A binder for this site on the ribosomal protein L51/S25/CI-B8 domain protein from Oligohymenophorea has to meet two kinds of chemistry at once. The target's helices present aromatic and aliphatic side chains beside basic ones, while its strands mix hydrophobic residues with charges of both signs. Covering the nonpolar surface is generally favorable, but any polar group buried along with it needs a partner to replace water.

Target sequence: MSSWQKLIGTNLRELRFVFCQNSQRSLGLRNYIAKNYWNLKNQNPNFPLIVRECEEADPYIIARYQYGVEKKAFAANNNEAEIENIIKTLVEQSNKVNNQMQK

Starting nanobody (VHH) sequence: QVQLVETGGGLVQPGGSLRLSCTASGFTFRRFLMNWVRQAPGKGLEWLSGIFGGGVVKYYADSVKGRFTISRDNAKNTLYLQMNSLQPDDTAVYFCARMDAESRDTILDYWGQGTQVTVSS

Computed backbone of the complex, before any changes:
């Protein structure tokens, strides 16, 4: 489980999180960031781990891959464990995404 | 020009409490992730806690979780650290530092001069 967190900087070029600082729809993503941001930064110190708080935003997560492909995952009304699974999937699918862009 | 000024340090007995303040000027305070970092004598920097611009999302290092509480008052451009149950190991210079969480660099780009906290009998 924690091994995939160390692969974030290897498998992705950027992770971006957008959420509302107050809404219930963003609560799961907010809580995930609160518990995990520091650990993720420490495991991937040179990796762009971008967080934007935006009033009225529906929460989402964007991953950018090696050939410039971006994948967006909607995060509204997901709990922390569901958020973690979304991020894990984005990290672990890099071979599939990158191989498709090669050919 | 960006300025960060820490206050509230001092000498306290073990088990005591202190509240640190950091007053910010020269930038749009509410846009930045603010952090507390300390440096004990002869040691490297230790990141302690951070709070995002909205004041709701906060994080803590395991070493201080449950004892320290970070907060901010965006109307007063002030960052706070409430420190309870202080022990001699908490003796350090405490710095506030800002980070642009929307930047790809994600570094602590401006620091205060620090305030000394000493915990001893």
């Amino acid at each position: 489980m924690s091994s995939w967190q160390k692969l974030i900087g290897t498998n992705l070029r950027e992770l971006r999180f957008v959420f509302c600082q107050n809404s219930q729809r963003s609560l799961g993503l907010r809580n995930y960031i609160a518990k995990n941001y520091w650990n993720l930064k420490n495991q991937n110190p040179n990796f762009p781990l971008i967080v934007r708080e935006c009033e009225e935003a529906d929460p989402y997560i964007i991953a950018r891959y090696q050939y410039g492909v971006e994948k967006k995952a909607f995060a509204a009304n997901n709990n922390e464990a569901e958020i973690e699974n979304i991020i894990k999937t984005l990290v672990e699918q890099s071979n599939k995404v990158n191989n498709q862009m090669q050919k | 020009q960006v300025q960060l000024v820490e206050t509230g340090g001092g000498l306290v007995q073990p088990g005591g409490s202190l509240r640190l303040s950091c007053t910010a000027s020269g930038f749009t305070f509410r846009r930045f992730l603010m952090n507390w970092v300390r440096q004990a004598p002869g040691k490297g920097l230790e990141w302690l806690s951070g709070i995002f611009g909205g004041g709701v999302v906060k994080y803590y290092a395991d070493s201080v979780k449950g004892r320290f509480t970070i907060s901010r008052d965006n109307a007063k451009n002030t960052l706070y650290l409430q420190m309870n149950s202080l022990q001699p190991d908490d003796t350090a210079v405490y710095f506030c530092a800002r980070m642009d969480a929307e930047s790809r660099d994600t570094i602590l780009d401006y620091w205060g001069q620090g305030t000394q906290v000493t915990v001893s009998s």

All structures and binding effects here are computed, and would need experiments to confirm them. Residues are numbered sequentially along each chain, not by an antibody scheme.

In the starting model, the binder's CDR2 lies across the target's helical residues and reaches Glu53 on a strand. Binder Leu33 and Trp47 meet target Tyr37 and Trp38, respectively, while CDR3 makes mostly polar contacts with the strands and target Lys41.

## Variant 1: Arg104→Gln

According to the structural model, Arg104→Gln in CDR3 greatly decreases binding to the target. The arginine forms a salt bridge with target Glu14 and rests against Pro48, although it also lies near the like charge of target Arg64. With glutamine, the binder cannot be placed reliably. A neutral amide cannot form the salt bridge, and that loss probably outweighs any relief from repulsion.

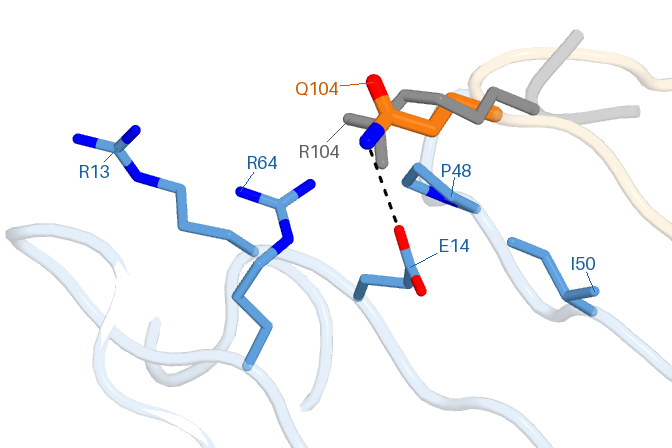
Arg104→Gln, with the old side chain in gray, the new one in orange and target residues, including Glu14, Pro48 and Arg64, in blue. These views use one predicted model apiece and draw its polar contacts as dashes; the discussion ignores those that don't recur across predictions.

## Variant 2: Phe52→Asn

Here Phe52→Asn in CDR2 sharply lowers predicted binding. The phenyl ring sits against target Ile33, Tyr37, Val51 and Glu53, spanning helix and strand. The variant has no dependable bound structure, plausibly because a small polar side chain cannot fill this largely hydrophobic space.

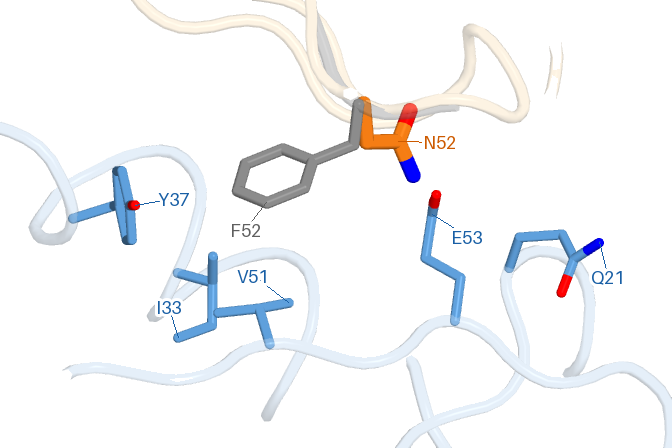
Phe52→Asn, laid onto the earlier design's pose, with target Ile33, Tyr37, Val51 and Glu53.

## Variant 3: Tyr59→Pro

Introducing Tyr59→Pro into the binder's CDR2 greatly lowers its predicted affinity. The tyrosine lies against target Tyr37 and Trp38, whereas the proline variant finds no clear binding position. Proline removes both the ring and a backbone NH, and may distort the binder's strand. The starting design remains the running best.

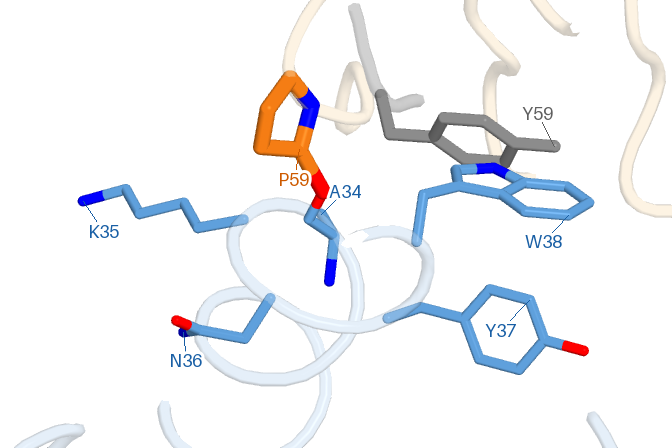
Tyr59→Pro beside target Ala34, Tyr37 and Trp38.

## Variant 4: Ala101→Pro

Against the running best, Ala101→Pro in CDR3 is predicted to give a better binder. The main-chain hydrogen bond with target Val51 persists. Binder Leu33 and Phe52 gain contact with target Trp38, and binder Glu102 gains a salt bridge to target Arg52, while binder Tyr59 loses its contact with target Tyr37. Proline may hold the loop in a shape suited to pairing with the strand. The substitution is carried forward.

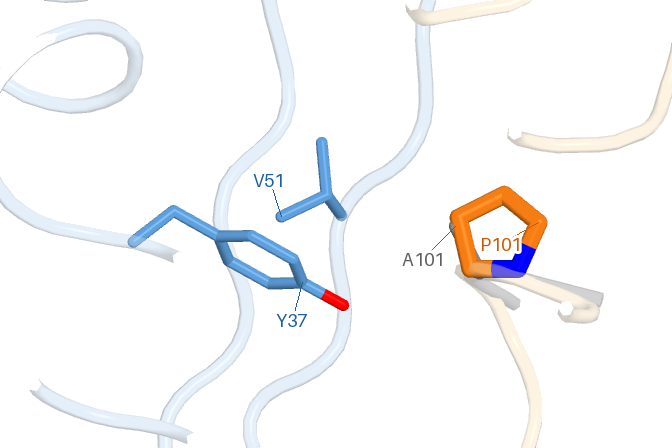
Ala101→Pro beside target Tyr37 and Val51.

## Variant 5: Ser103→Asp

Carrying Ser103→Asp in CDR3, the modelled complex appears about as stable as the running best. Serine only grazes target Lys41 and Ile50, and aspartate only grazes Ile50, so the added charge seems to find no partner. Binder Tyr59 regains target Tyr37 as binder Leu33 and Phe52 lose target Trp38. Serine is retained.

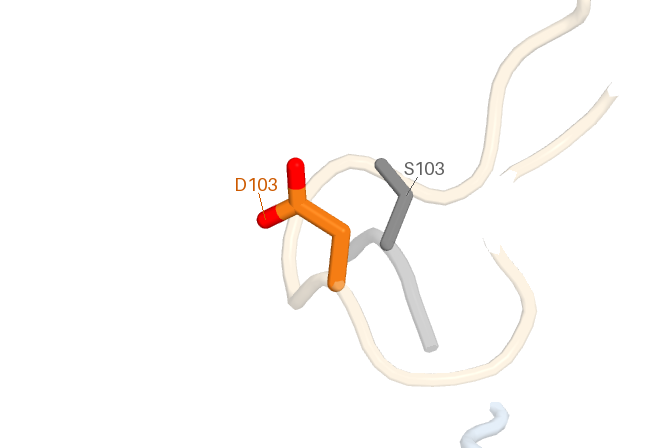
Ser103→Asp, with no target residue close enough to be drawn.

## Variant 6: Gly50→Leu

If the binder takes on Gly50→Leu in CDR2, its engagement with the target is expected to be severely impaired. Glycine makes only marginal contact with target Trp38, and the leucine variant yields no trustworthy complex. A likely reason is that there is no room for a bulky side chain here.

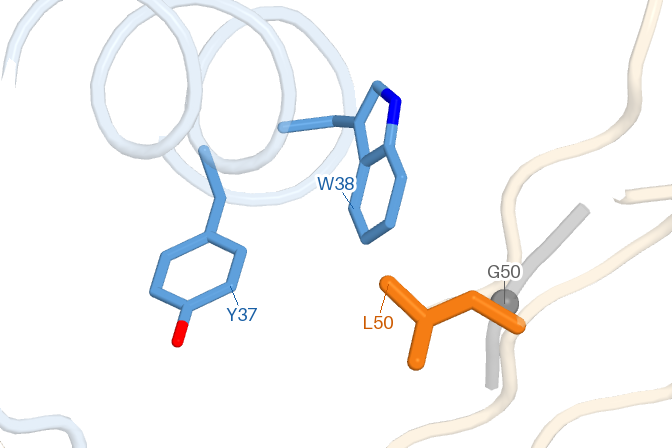
Gly50→Leu near target Tyr37 and Trp38.

## Variant 7: Arg104→Leu

In the structural model, Arg104→Leu greatly decreases binding. The arginine's pairing with target Glu14 and contact with Pro48 give way to an uncertain placement. Leucine could in principle cover a proline, but it shares glutamine's lack of charge, which points to the salt bridge as the important feature.

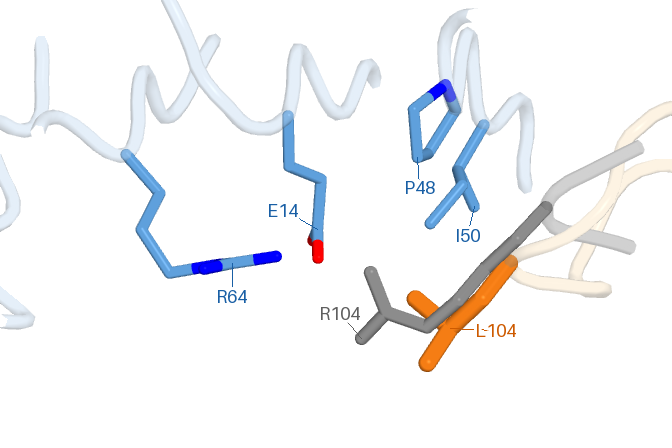
Arg104→Leu with target Glu14, Pro48, Ile50 and Arg64.

## Variant 8: Phe52→Tyr

Here Phe52→Tyr lowers predicted binding by a wide margin. In the running best, the ring is surrounded by target Ile33, Tyr37, Trp38, Val51 and Glu53. Adding just a hydroxyl leaves the complex unresolved, suggesting that the space is too tight or too nonpolar to accept it.

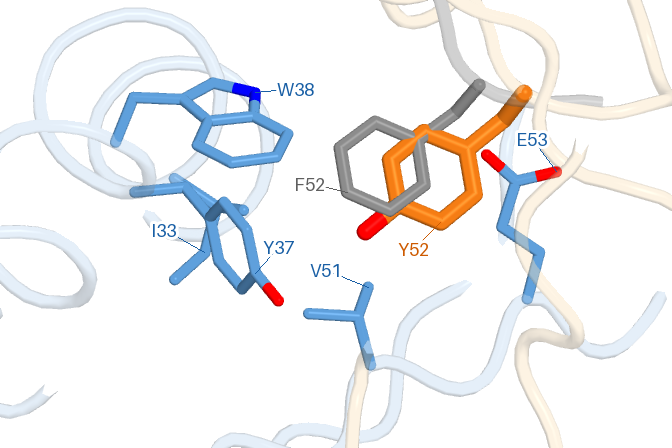
Phe52→Tyr among target Ile33, Tyr37, Trp38, Val51 and Glu53.

## Variant 9: Tyr59→Asn

Introducing Tyr59→Asn raises the binder's predicted affinity. Tyrosine leans on target Trp38, whereas asparagine only brushes target Ile33, Ala34, Lys35, Tyr37 and Trp38. Binder Leu33 also loses its contact with target Trp38. These contacts do not explain the gain, but the result implies that proline's earlier penalty came from something other than losing the ring. Asn59 joins Pro101 in the running best.

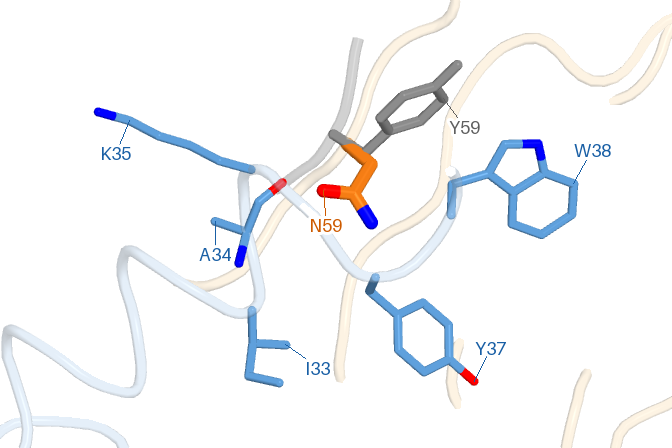
Tyr59→Asn beside target Ile33, Ala34, Lys35, Tyr37 and Trp38.

## Variant 10: Gly54→Ile, Val57→Tyr and Asn59→Lys

Against the running best, Gly54→Ile, Val57→Tyr and Asn59→Lys in CDR2 are together predicted to give a far poorer binder. Beforehand, the Gly54 backbone hydrogen-bonds to target Glu53, binder Val57 nestles against target Phe19, Arg30, Ile33 and Ala34, and binder Asn59 skims the helix. Afterwards, no bound arrangement is well supported. Each new side chain is larger, so crowding is plausible, but no single substitution can be blamed.

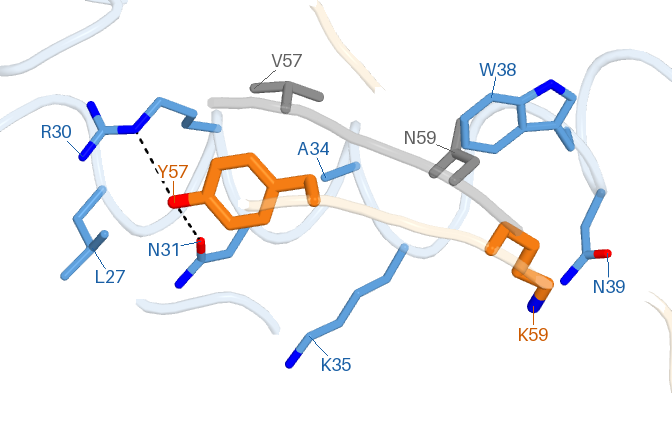
Val57→Tyr and Asn59→Lys near target Arg30, Ala34, Lys35 and Trp38.

## Variant 11: Pro101→Met

Carrying Pro101→Met, the computed complex appears far less stable than the running best. The backbone hydrogen bond with target Val51 survives, and binder Leu33 and Phe52 even gain contact with target Trp38 and Glu53, respectively. The contacts therefore do not account for the drop. Since alanine and methionine both fare worse than proline, its restraint on the loop is a reasonable explanation.

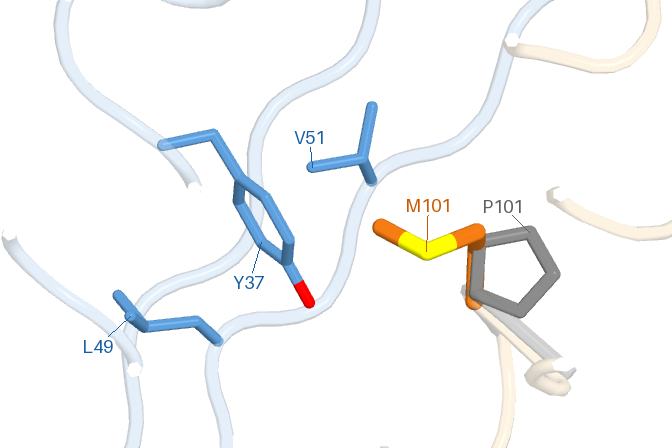
Pro101→Met beside target Tyr37, Leu49 and Val51.

## Variant 12: Asp105→Arg, Thr106→Asn and Ile107→Ser

If the binder takes on Asp105→Arg, Thr106→Asn and Ile107→Ser in CDR3, its engagement is expected to be enhanced. Thr106 lies against target Lys41 and hydrogen-bonds to it. Asn106 bonds to that lysine through its own backbone and adds a hydrogen bond to the backbone of target Leu49, while binder Met99 gains contact with the lysine. Binder positions 105 and 107 make no lasting target contact before or after.

The new bonding at position 106 may anchor the loop, but its neighbors could also act through loop shape or overall charge, and their effects cannot be separated. All three substitutions are carried forward.

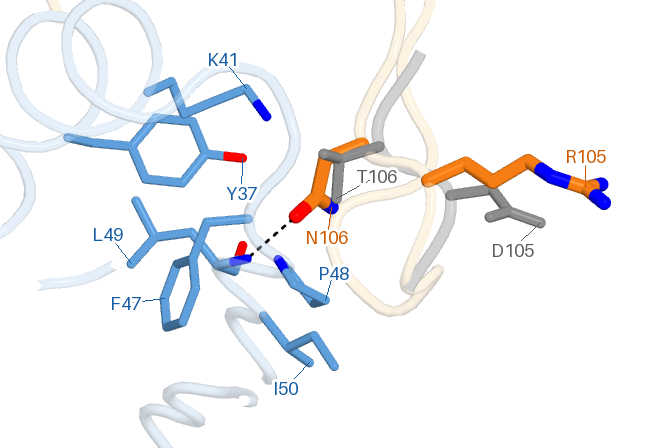
Thr106→Asn and Asp105→Arg with target Lys41, Phe47, Pro48 and Leu49.

## Variant 13: Gly53→Val

According to the structural model, Gly53→Val in CDR2 decreases binding. Valine keeps the backbone hydrogen bond to target Glu53 and adds packing against it. Binder Leu33 and Phe52 gain contact with target Trp38, and Phe52 also with target Glu53. However, binder Asn59 loses a hydrogen bond that it now makes to the backbone of target Ile33, and binder Met99 parts from target Trp38. The extra bulk may shift the binder, trading useful contacts for less valuable ones.

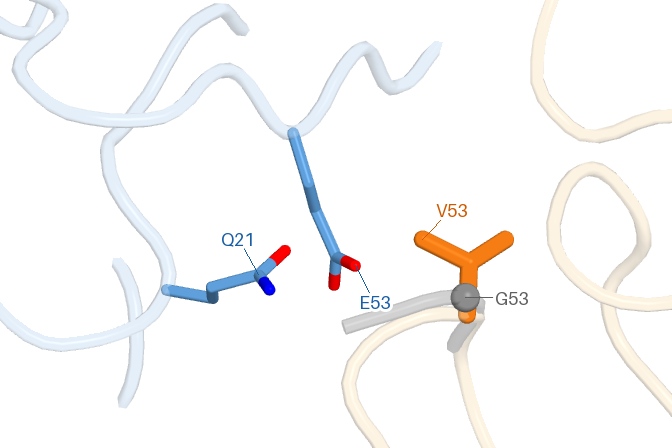
Gly53→Val beside target Gln21 and Glu53.

## Variant 14: Glu102→Gln

Here Glu102→Gln in CDR3 keeps predicted binding roughly steady. Both side chains lie against target Arg52, and the salt bridge seen in variant 4 is already absent from the running best. The charge thus seems dispensable in this setting. Glutamate is retained.

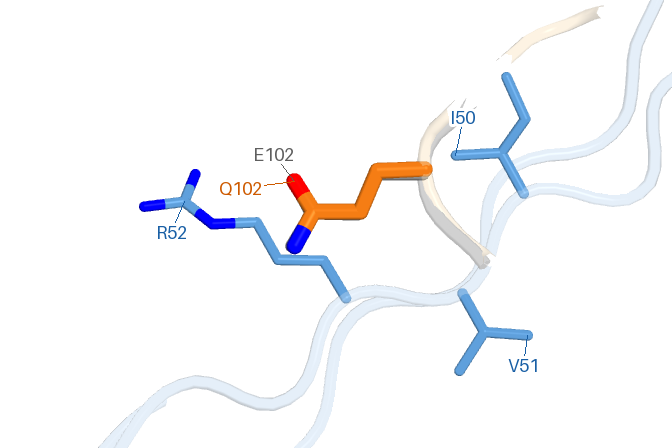
Glu102→Gln alongside target Ile50, Val51 and Arg52.

## Variant 15: Phe52→His

Introducing Phe52→His greatly lowers the binder's predicted affinity. Phenylalanine covers target Ile33, Tyr37 and Val51, while the histidine variant cannot be positioned with any certainty. Histidine is aromatic but smaller and more polar. Taken with asparagine and tyrosine, it suggests that this patch rejects polarity across a range of side-chain sizes.

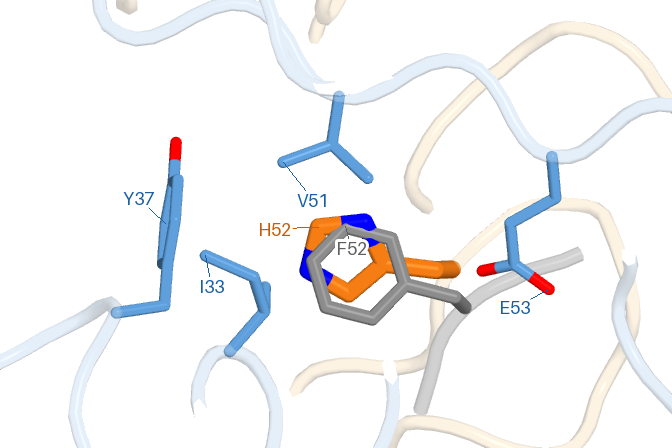
Phe52→His among target Ile33, Tyr37, Val51 and Glu53.

## Variant 16: Asn59→Tyr

Against the running best, the reversion Asn59→Tyr is predicted to give a poorer binder. Asparagine at this stage hydrogen-bonds to the backbone of target Ile33 and Ala34 and rests on Ala34. Tyrosine exchanges these interactions for packing against target Tyr37 and Trp38. Binder Asn106 gains a hydrogen bond to target Lys41, but binder Met99 loses target Trp38. In agreement with variant 9, a compact amide seems to suit this helix better than a large ring.

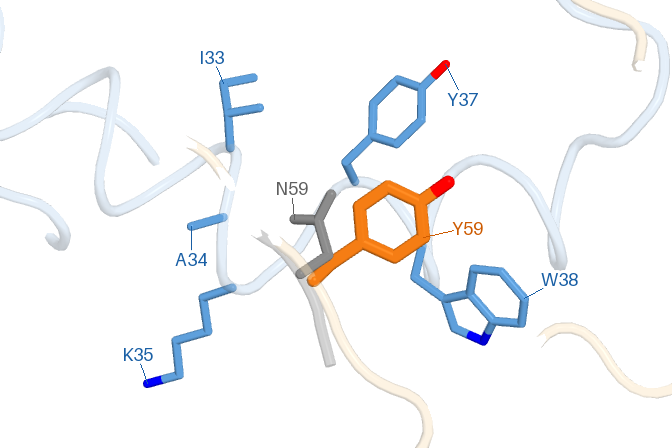
Asn59→Tyr beside target Ile33, Ala34, Tyr37 and Trp38.

## Variant 17: Phe52→Tyr, Arg104→Pro and Leu108→Asn

Carrying Phe52→Tyr, Arg104→Pro and Leu108→Asn, the modelled complex appears far less stable than the running best. The substitutions alter the ring over target Ile33, Tyr37 and Val51, remove the charge paired with target Glu14, and replace a CDR3 leucine lying against target Trp38. No reliable binding geometry emerges. Phe52→Tyr alone and other replacements of Arg104 were already damaging, so this variant says little about Leu108→Asn itself.

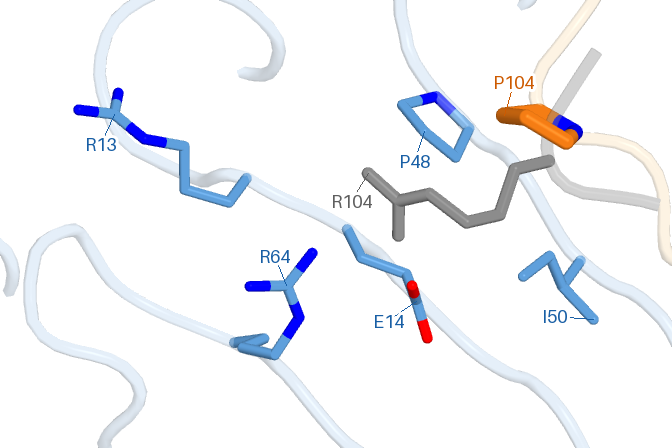
Arg104→Pro, laid onto the earlier design's pose, with target Glu14, Pro48 and Arg64.

## The best design and what the target favors

The best design overall is variant 12, which carries Tyr59→Asn, Ala101→Pro, Asp105→Arg, Thr106→Asn and Ile107→Ser. It is predicted to bind far better than the starting nanobody, and its interface is modelled with confidence.

Final sequence: QVQLVETGGGLVQPGGSLRLSCTASGFTFRRFLMNWVRQAPGKGLEWLSGIFGGGVVKNYADSVKGRFTISRDNAKNTLYLQMNSLQPDDTAVYFCARMDPESRRNSLDYWGQGTQVTVSS

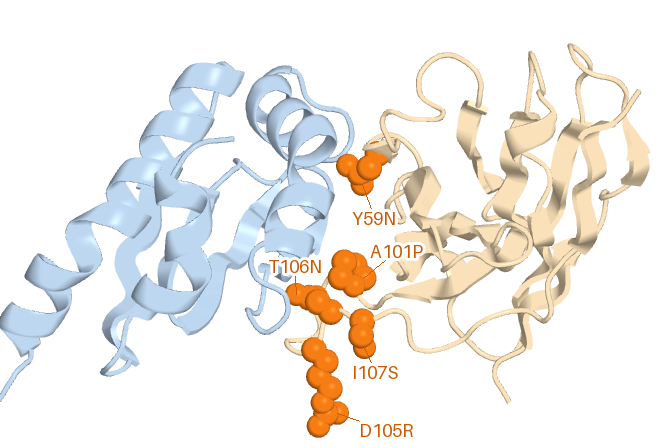
The whole final complex, with the target in pale blue, the binder in pale orange and the side chains that differ from the start as orange spheres.

The predictions favor a binder anchored by a nonpolar ring and a positive charge: Phe52 over target Ile33, Tyr37 and Val51, and Arg104 paired with target Glu14. They also favor residues that complement the target's backbone, namely a small amide at binder position 59 beside the helix and a rigid proline at 101 beside the strand. The binder's Arg105, Asn106 and Ser107 are supported only as a group.

Around these, the final model places binder Leu33 on target Tyr37, binder Val57 by target Phe19 and Ile33, and binder Trp47, Met99 and Leu108 on target Trp38. Hydrophobic side chains seem appropriate at these binder positions, although none was tested alone. Binder positions 102 and 103 tolerate the changes of charge tried.

The predictions disfavor polar groups at binder position 52, uncharged residues at 104, proline at 59, methionine at 101, and added bulk at Gly50 or Gly53 or jointly at 54, 57 and 59. Extra packing alone is a poor guide, since several variants gain contacts while losing predicted affinity.